# Mutating a minibinder against a Eubacteriales antitoxin

## The starting design and how it sits

The starting design is a 90-residue minibinder modelled against a mostly helical patch of an antitoxin from Eubacteriales. Every gain, loss and unchanged result below is a computed estimate, as are the structures, and none is measured.

Target, possibly one domain of the protein: MGYFDEKFHKREKKYRRNYEIDDSLYVRLEQLSTVYDATITDLVNASLEHLIESEKISLYKKADNDFSVTHTLLIRESNLAGLEELKAKYGVSIYKLVNIAIRNALDES

Starting binder: GSISRDQFVDLAIKKGISPEHKNLIQVVWIAHAQNPGLPFDKLVKAVQRQYEYDLKRAGKPNGKKMSKKEAEDFVREASRIYFDYMAAHQ

Here is the predicted structure of the unmutated complex.
């Protein structure tokens, strides 16, 4: 895959995944999607890519009044592979890694 | 100066914006604090889209949408509160 193909993600396969995402984080994703005119799927994939590159696994505890909701997202194959590598390396579940990635991206943006 | 997301929400509510529009206030904050230069018409559309998300979240996907005029009025009011604060705290 050439540099420009990876830059634009043109030929990468995507797979449907159901992730439980903390609602407080999902509301913030919705807000970003409206301001940047981007899809939630794009924001999540960008967040995952960032976590996989940085490996900044910042564990956190969900607020007592928060809850998680299942969302169906199209996830790039490279991000799925990277998540499995992080899970194997750090012993952190895919569910937690997805939410950490989103939280990191929202806090860093 | 600057103003945090939570501080701006509190300020906007103090200035008379309904607490039920918290998510819309946050959209305006994101635009001014994190994406300055976003055109007015795009911010109006962002507010309209966020209101639709809020309707779905409230279980009212077929509820009355926010009109363009209503969204413009909201953006003008919230933006004025934001920039008045920034001018007073520079």
């Amino acid at each position: 895959m050439g540099y420009f193909d990876e830059k634009f993600h043109k030929r990468e396969k995507k797979y449907r995944r159901n992730y439980e995402i903390d609602d407080s984080l999902y509301v913030r994703l919705e807000q970003l999607s409206t301001v940047y005119d981007a899809t939630i799927t794009d924001l999540v994939n960008a967040s995952l890519e960032h976590l996989i590159e940085s490996e900044k696994i910042s564990l956190y505890k969900k607020a007592d009044n928060d809850f998680s909701v299942t969302h169906t997202l199209l996830i790039r194959e490279s991000n799925l592979a990277g998540l499995e590598e992080l899970k194997a390396k750090y012993g952190v579940s895919i569910y937690k890694l997805v939410n950490i990635a989103i939280r990191n991206a929202l806090d860093e943006s | 100066g600057s103003i945090s997301r939570d501080q701006f929400v509190d300020l906007a509510i103090k200035k008379g914006i309904s607490p039920e529009h918290k998510n819309l206030i946050q959209v305006v904050w994101i635009a001014h604090a994190q994406n300055p230069g976003l055109p007015f018409d795009k911010l109006v559309k962002a507010v309209q889209r966020q209101y639709e998300y809020d309707l779905k979240r409230a279980g009212k996907p077929n509820g009355k949408k926010m009109s363009k005029k209503e969204a413009e009025d909201f953006v003008r009011e919230a933006s004025r509160i934001y920039f008045d604060y920034m001018a007073a705290h520079q």

Binder helix 2 gathers Gln26, Val27 and Ile30 around target Gln31, while helix 3 lays Ala46, Arg49 and Tyr53 against target Thr34. Further along, binder Arg57 forms salt bridges with target Asp23 and Glu30. In helix 1, binder Arg5 lies near the similarly charged target Arg28.

Each mutant is made from and compared with the working design, the best sequence so far.

## Helix 2 and its flanking loops

V27L+Q34E is predicted to be strongly deleterious. In the working design, binder Val27 rests against target Gln31, and binder Gln34 hydrogen-bonds to target Tyr36 and Ser109. The mutant has no reliable placement, so the effects of added bulk and added negative charge cannot be separated.

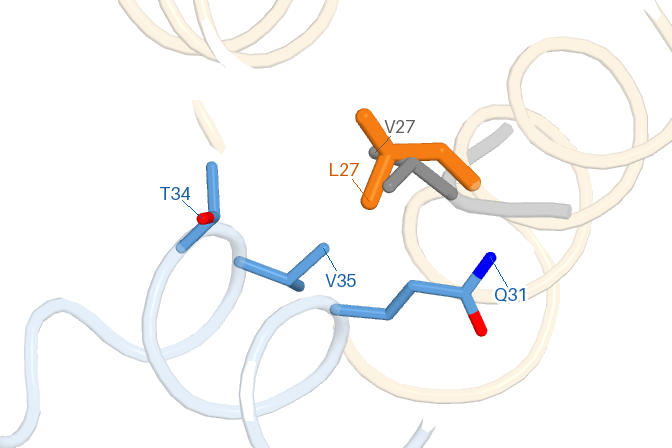
V27L beside target Gln31, Thr34 and Val35, with the old side chain gray, the new one orange and target residues blue. Dashes in these pictures mark polar contacts in a single prediction; the discussion ignores those that don't recur across predictions.

V27Y alone also scores far below the working design and leaves the binding geometry uncertain. The site beside target Gln31 may have room for a compact valine but not an aromatic ring, a reading that also fits the leucine mutant.

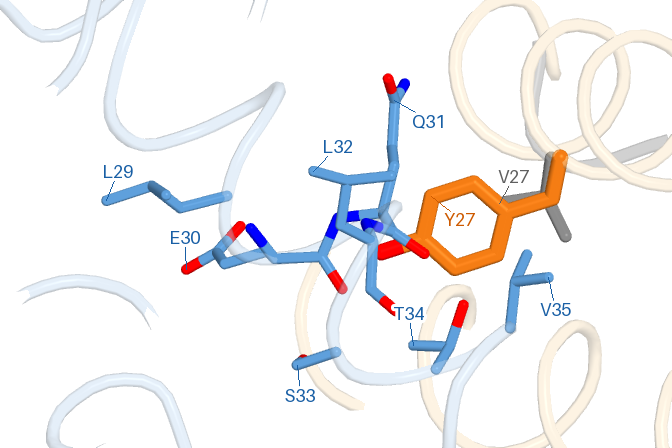
V27Y, overlaid on the working design's pose, with target residues Leu29 through Val35.

Q34L+N35A is predicted to be neutral and is not kept. Binder Leu34 trades the glutamine's two hydrogen bonds for packing against target Ser109, while Ala35, in the following loop, meets target Tyr36 as the asparagine does. Those bonds appear dispensable, at least in this pairing.

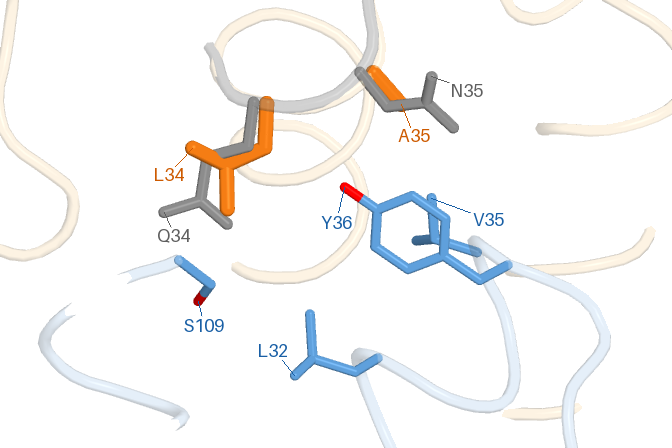
Q34L+N35A with target Leu32, Val35, Tyr36 and Ser109.

With P19E+Q34Y, predicted affinity falls sharply. Binder Pro19 sits in a loop with no lasting target contact, whereas Gln34 meets target Tyr36 and Ser109. A loosened loop or a crowded tyrosine could be responsible, but the mutant complex is too uncertain to tell.

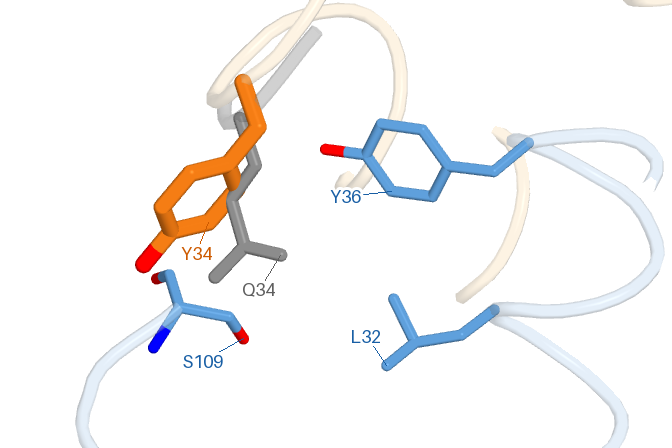
Q34Y, overlaid on the working design's pose, near target Leu32, Tyr36 and Ser109.

## Helix 3 along the target helix

Y53L+R57K is predicted to weaken binding greatly. Binder Tyr53 covers target Glu30 and Thr34 and hydrogen-bonds to Ser33, whereas leucine only grazes Glu30. Binder Lys57 keeps the salt bridge to target Glu30 but loses target Asp23 and Val27, perhaps because its single amino group spans less than arginine's broad tip. Binder Gln50 also loses its packing with target Gln31, and a new salt bridge from binder Arg49 to target Asp37 does not compensate.

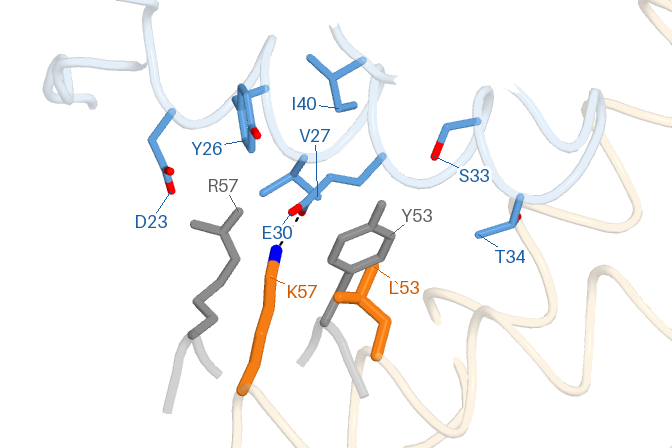
Y53L+R57K with target Asp23, Val27, Glu30, Ser33 and Thr34.

Q50A+Y53A comes out behind in the prediction. Binder Gln50 no longer lies against target Gln31, and the tyrosine's packing and hydrogen bond disappear. The alanines merely brush target Thr34 and Glu30, respectively, suggesting that methyl groups are too short to fill this stretch.

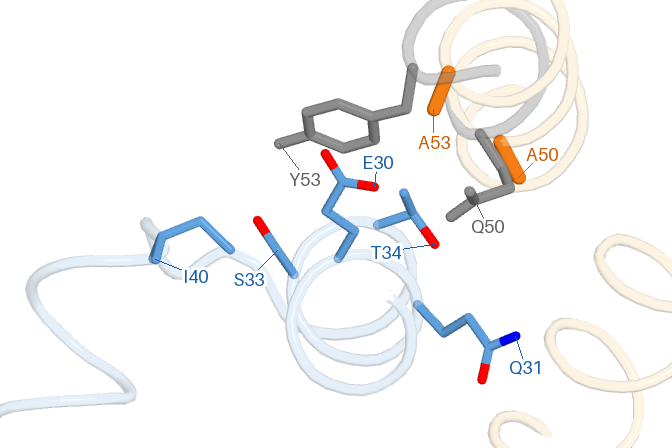
Q50A+Y53A facing target Glu30, Gln31, Ser33 and Thr34.

R49H+Q50R scores far below the working design. It replaces binder Arg49, which lies on target Thr34 and hydrogen-bonds to its backbone, and puts a positive charge where binder Gln50 meets target Gln31. No dependable complex emerges to show which matters more.

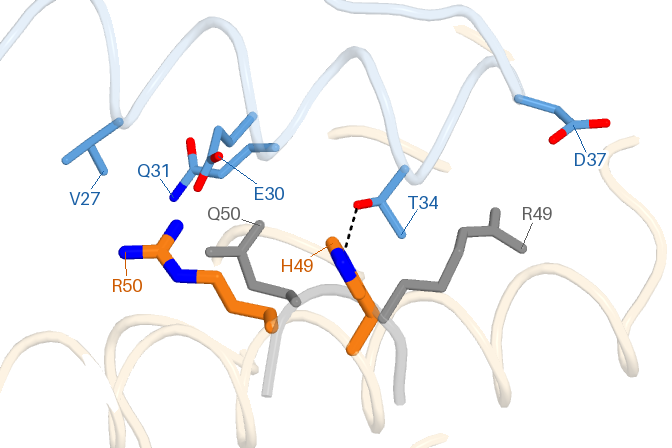
R49H+Q50R near target Glu30, Gln31, Thr34 and Asp37.

N35I+Y53D is predicted to be strongly deleterious. Isoleucine replaces the binder asparagine beside target Tyr36, and aspartate replaces the ring beside target Glu30. Repulsion between the two acids is plausible, though the mutant's placement is too doubtful to check.

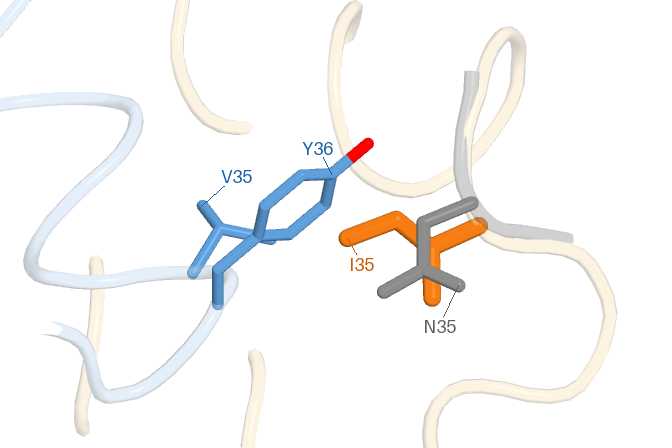
N35I beside target Val35 and Tyr36.

Predicted affinity falls with R49L+Q50T. Binder Leu49 still contacts target Thr34, but its hydrocarbon side chain cannot donate the arginine's hydrogen bond. The shorter binder Thr50 leaves target Gln31 and scarcely reaches Thr34. Either loss could contribute.

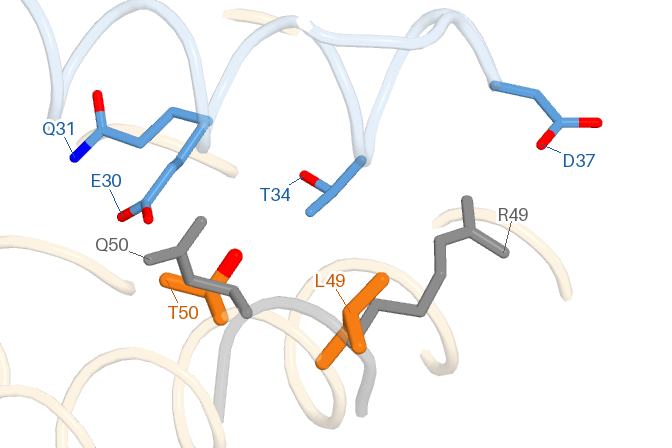
R49L+Q50T with target Glu30, Gln31, Thr34 and Asp37.

R5W+Y53H is predicted to weaken binding. Binder Trp5 stays against target Arg28 and removes the pairing of like charges. Binder His53 keeps target Glu30 but loses Thr34 and Ser33, so the smaller ring may cost more than any electrostatic relief provides.

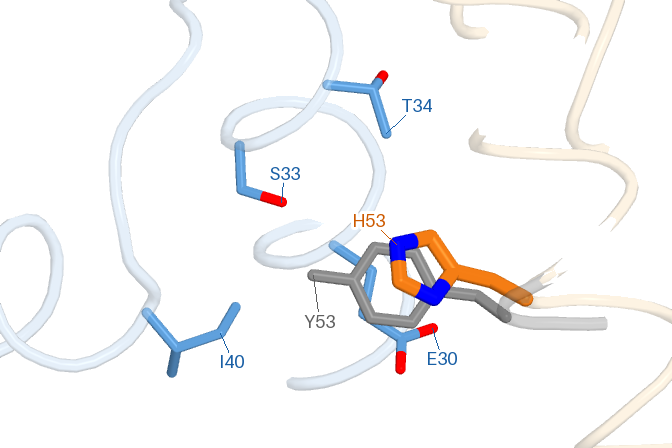
Y53H with target Glu30, Ser33, Thr34 and Ile40.

## Around target Val27 and Gln31

N23Y+N35A is predicted to be beneficial and becomes the working design. In helix 2, binder Asn23 only skims target Val27 and Gln31, whereas tyrosine packs against that valine and hydrogen-bonds through its own backbone to Gln31. Binder Ala35 retains target Tyr36, while binder Gln26 loses its packing with Gln31. Covering the hydrophobic valine is a plausible source of the gain, although neither mutation is tested alone.

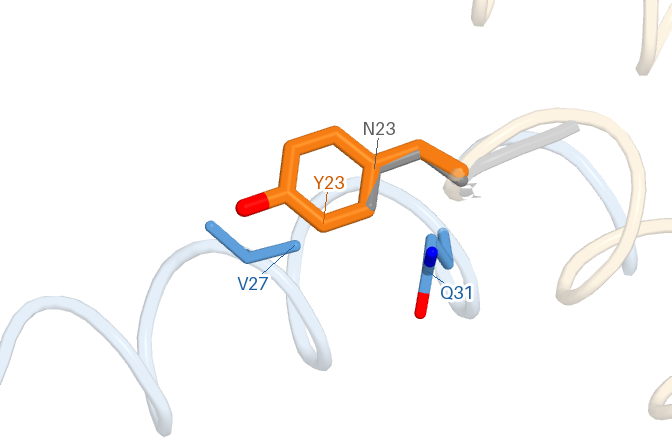
N23Y beside target Val27 and Gln31.

Q50M is predicted to strengthen binding and is carried forward. Binder Gln50 contacts only target Gln31, here including a hydrogen bond to its backbone. Methionine gives up that bond but lies across target Glu30, Gln31 and Thr34. Its flexible, nonpolar chain probably suits the carbon-rich parts of these polar residues, outweighing also a lost backbone hydrogen bond from binder Gln34 to target Tyr36.

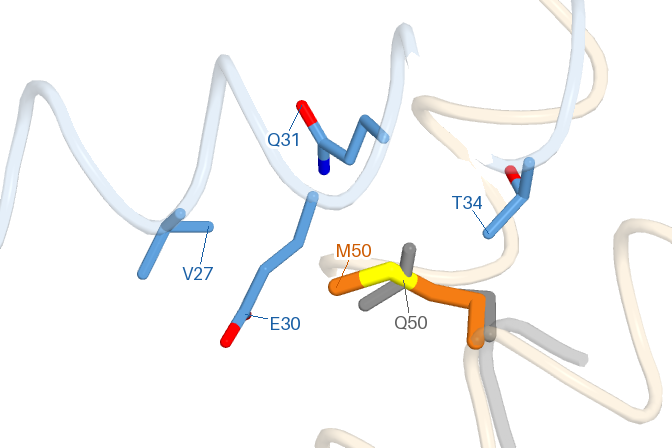
Q50M among target Val27, Glu30, Gln31 and Thr34.

Y23F+I30K comes out far behind in the prediction, without a trustworthy pose. At binder position 23, phenylalanine removes only a hydroxyl. Binder Ile30 nestles against target Gln31, Leu32 and Val35, a largely hydrophobic patch where burying lysine's charge should be costly. That makes lysine the chemical suspect, but the pair does not isolate it.

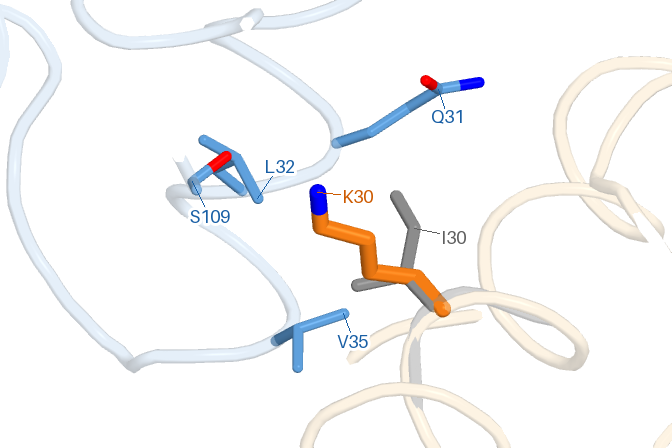
I30K, overlaid on the working design's pose, with target Gln31, Leu32, Val35 and Ser109.

With V9A+Y23H, predicted affinity rises, and both mutations join the working design. Binder position 9, in helix 1, has no persistent target contact before or after, and His23 reproduces the tyrosine's contacts. Elsewhere, binder Arg5 gains packing with target Arg28 and a hydrogen bond to Gln31, and binder Gln34 recovers its backbone bond to target Tyr36. Smaller side chains may let the helices settle differently, but contacts at the mutated sites do not explain the gain.

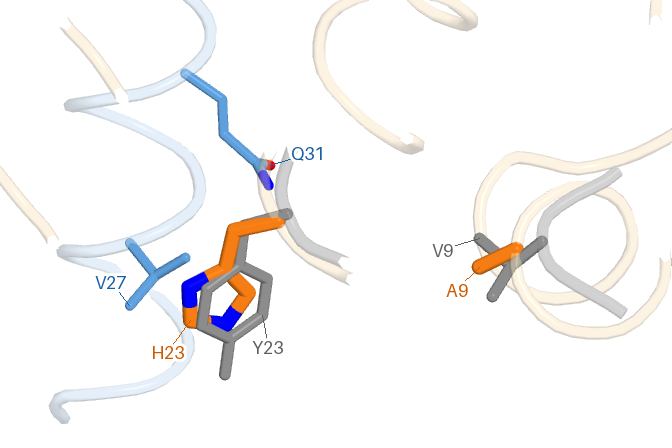
V9A+Y23H with target Val27 and Gln31.

## Helix 1 and the flanks of the helix 3 patch

R5M+R49E is predicted to weaken binding greatly. Binder Met5 remains against target Arg28 but drops the hydrogen bond to Gln31. Binder Glu49 still touches target Thr34 without bonding to its backbone. Binder Met50 also loses Thr34, and binder Arg57 loses its bridge to target Glu30, while binder Ala46 picks up target Val35. Together these changes suggest that helix 3 shifts.

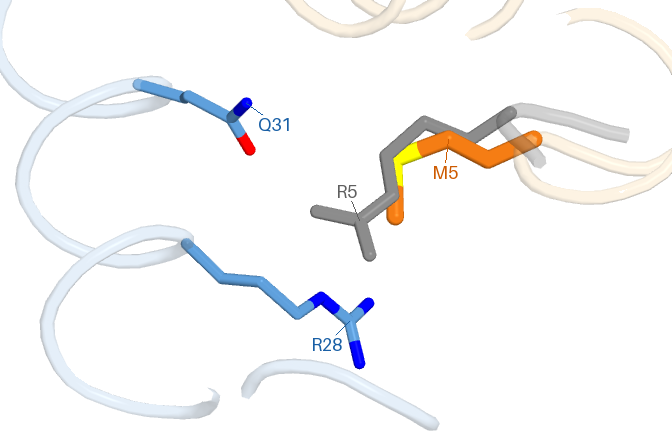
R5M beside target Arg28 and Gln31.

A46G+R57Q scores far below the working design. Binder Gly46 hardly reaches target Thr34, and the uncharged Gln57 loses both salt bridges, to target Asp23 and Glu30. Binder Arg49 loses its hydrogen bond, and binder Tyr53 trades target Thr34 for Tyr26. Lost charge pairing and glycine's tendency to loosen helices may both contribute.

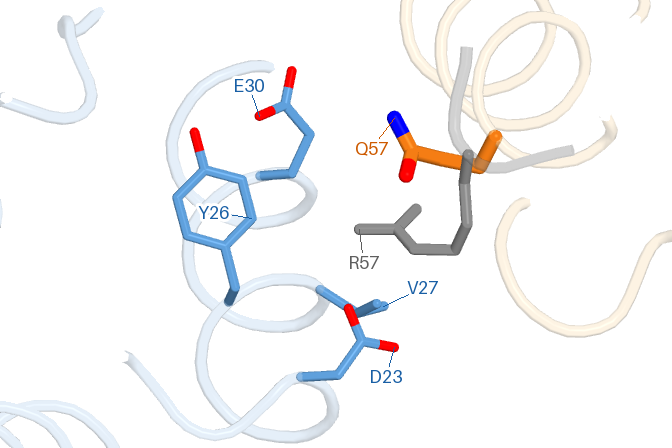
R57Q with target Asp23, Tyr26, Val27 and Glu30.

Predicted affinity falls steeply with R5M+A46Q. Methionine removes the binder arginine that bonds to target Gln31, and glutamine may overfill the space where binder Ala46 meets target Thr34. With no credible arrangement of the complex, both explanations remain tentative.

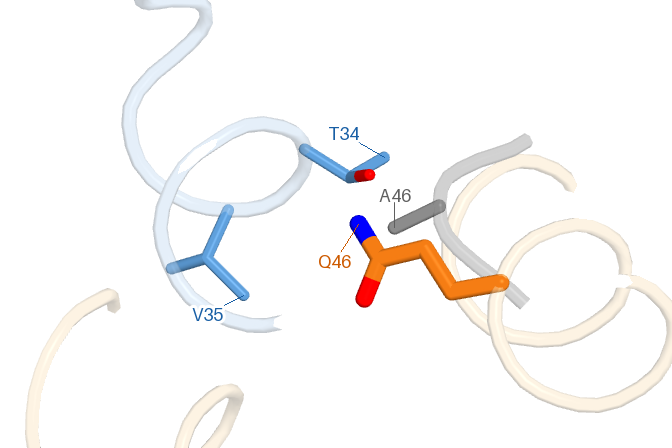
A46Q beside target Thr34 and Val35.

## The whole interface

The best design overall carries V9A+N23H+N35A+Q50M. It scores far above the start and has a confidently predicted interface.

Final binder: GSISRDQFADLAIKKGISPEHKHLIQVVWIAHAQAPGLPFDKLVKAVQRMYEYDLKRAGKPNGKKMSKKEAEDFVREASRIYFDYMAAHQ

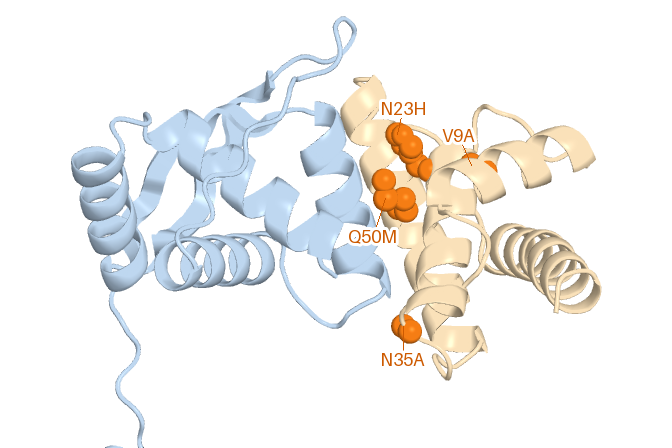
The final complex, with the target pale blue, the binder pale orange and side chains that differ from the start as orange spheres.

The predictions favor a binder that surrounds target Gln31 and Thr34. On binder helix 2, that means a ring such as histidine at 23 over target Val27, a compact valine at 27 and a hydrophobic isoleucine at 30. Binder Gln26, never varied, and Arg5 add hydrogen bonds to target Gln31, while alanine suffices at binder position 35.

On helix 3, the predictions favor a small alanine at 46, a hydrogen-bond-donating arginine at 49, a flexible nonpolar methionine at 50, a broad tyrosine ring at 53 and an arginine at 57 that reaches both target Asp23 and Glu30.

They disfavor bulk at binder positions 27 and 46, glycine at 46, charge at 30, short side chains at 50 and 53, and replacement of the interface arginines. Most of these preferences are inferred from paired mutations. The clearest, each tested alone, are to use methionine at 50 and avoid tyrosine at 27.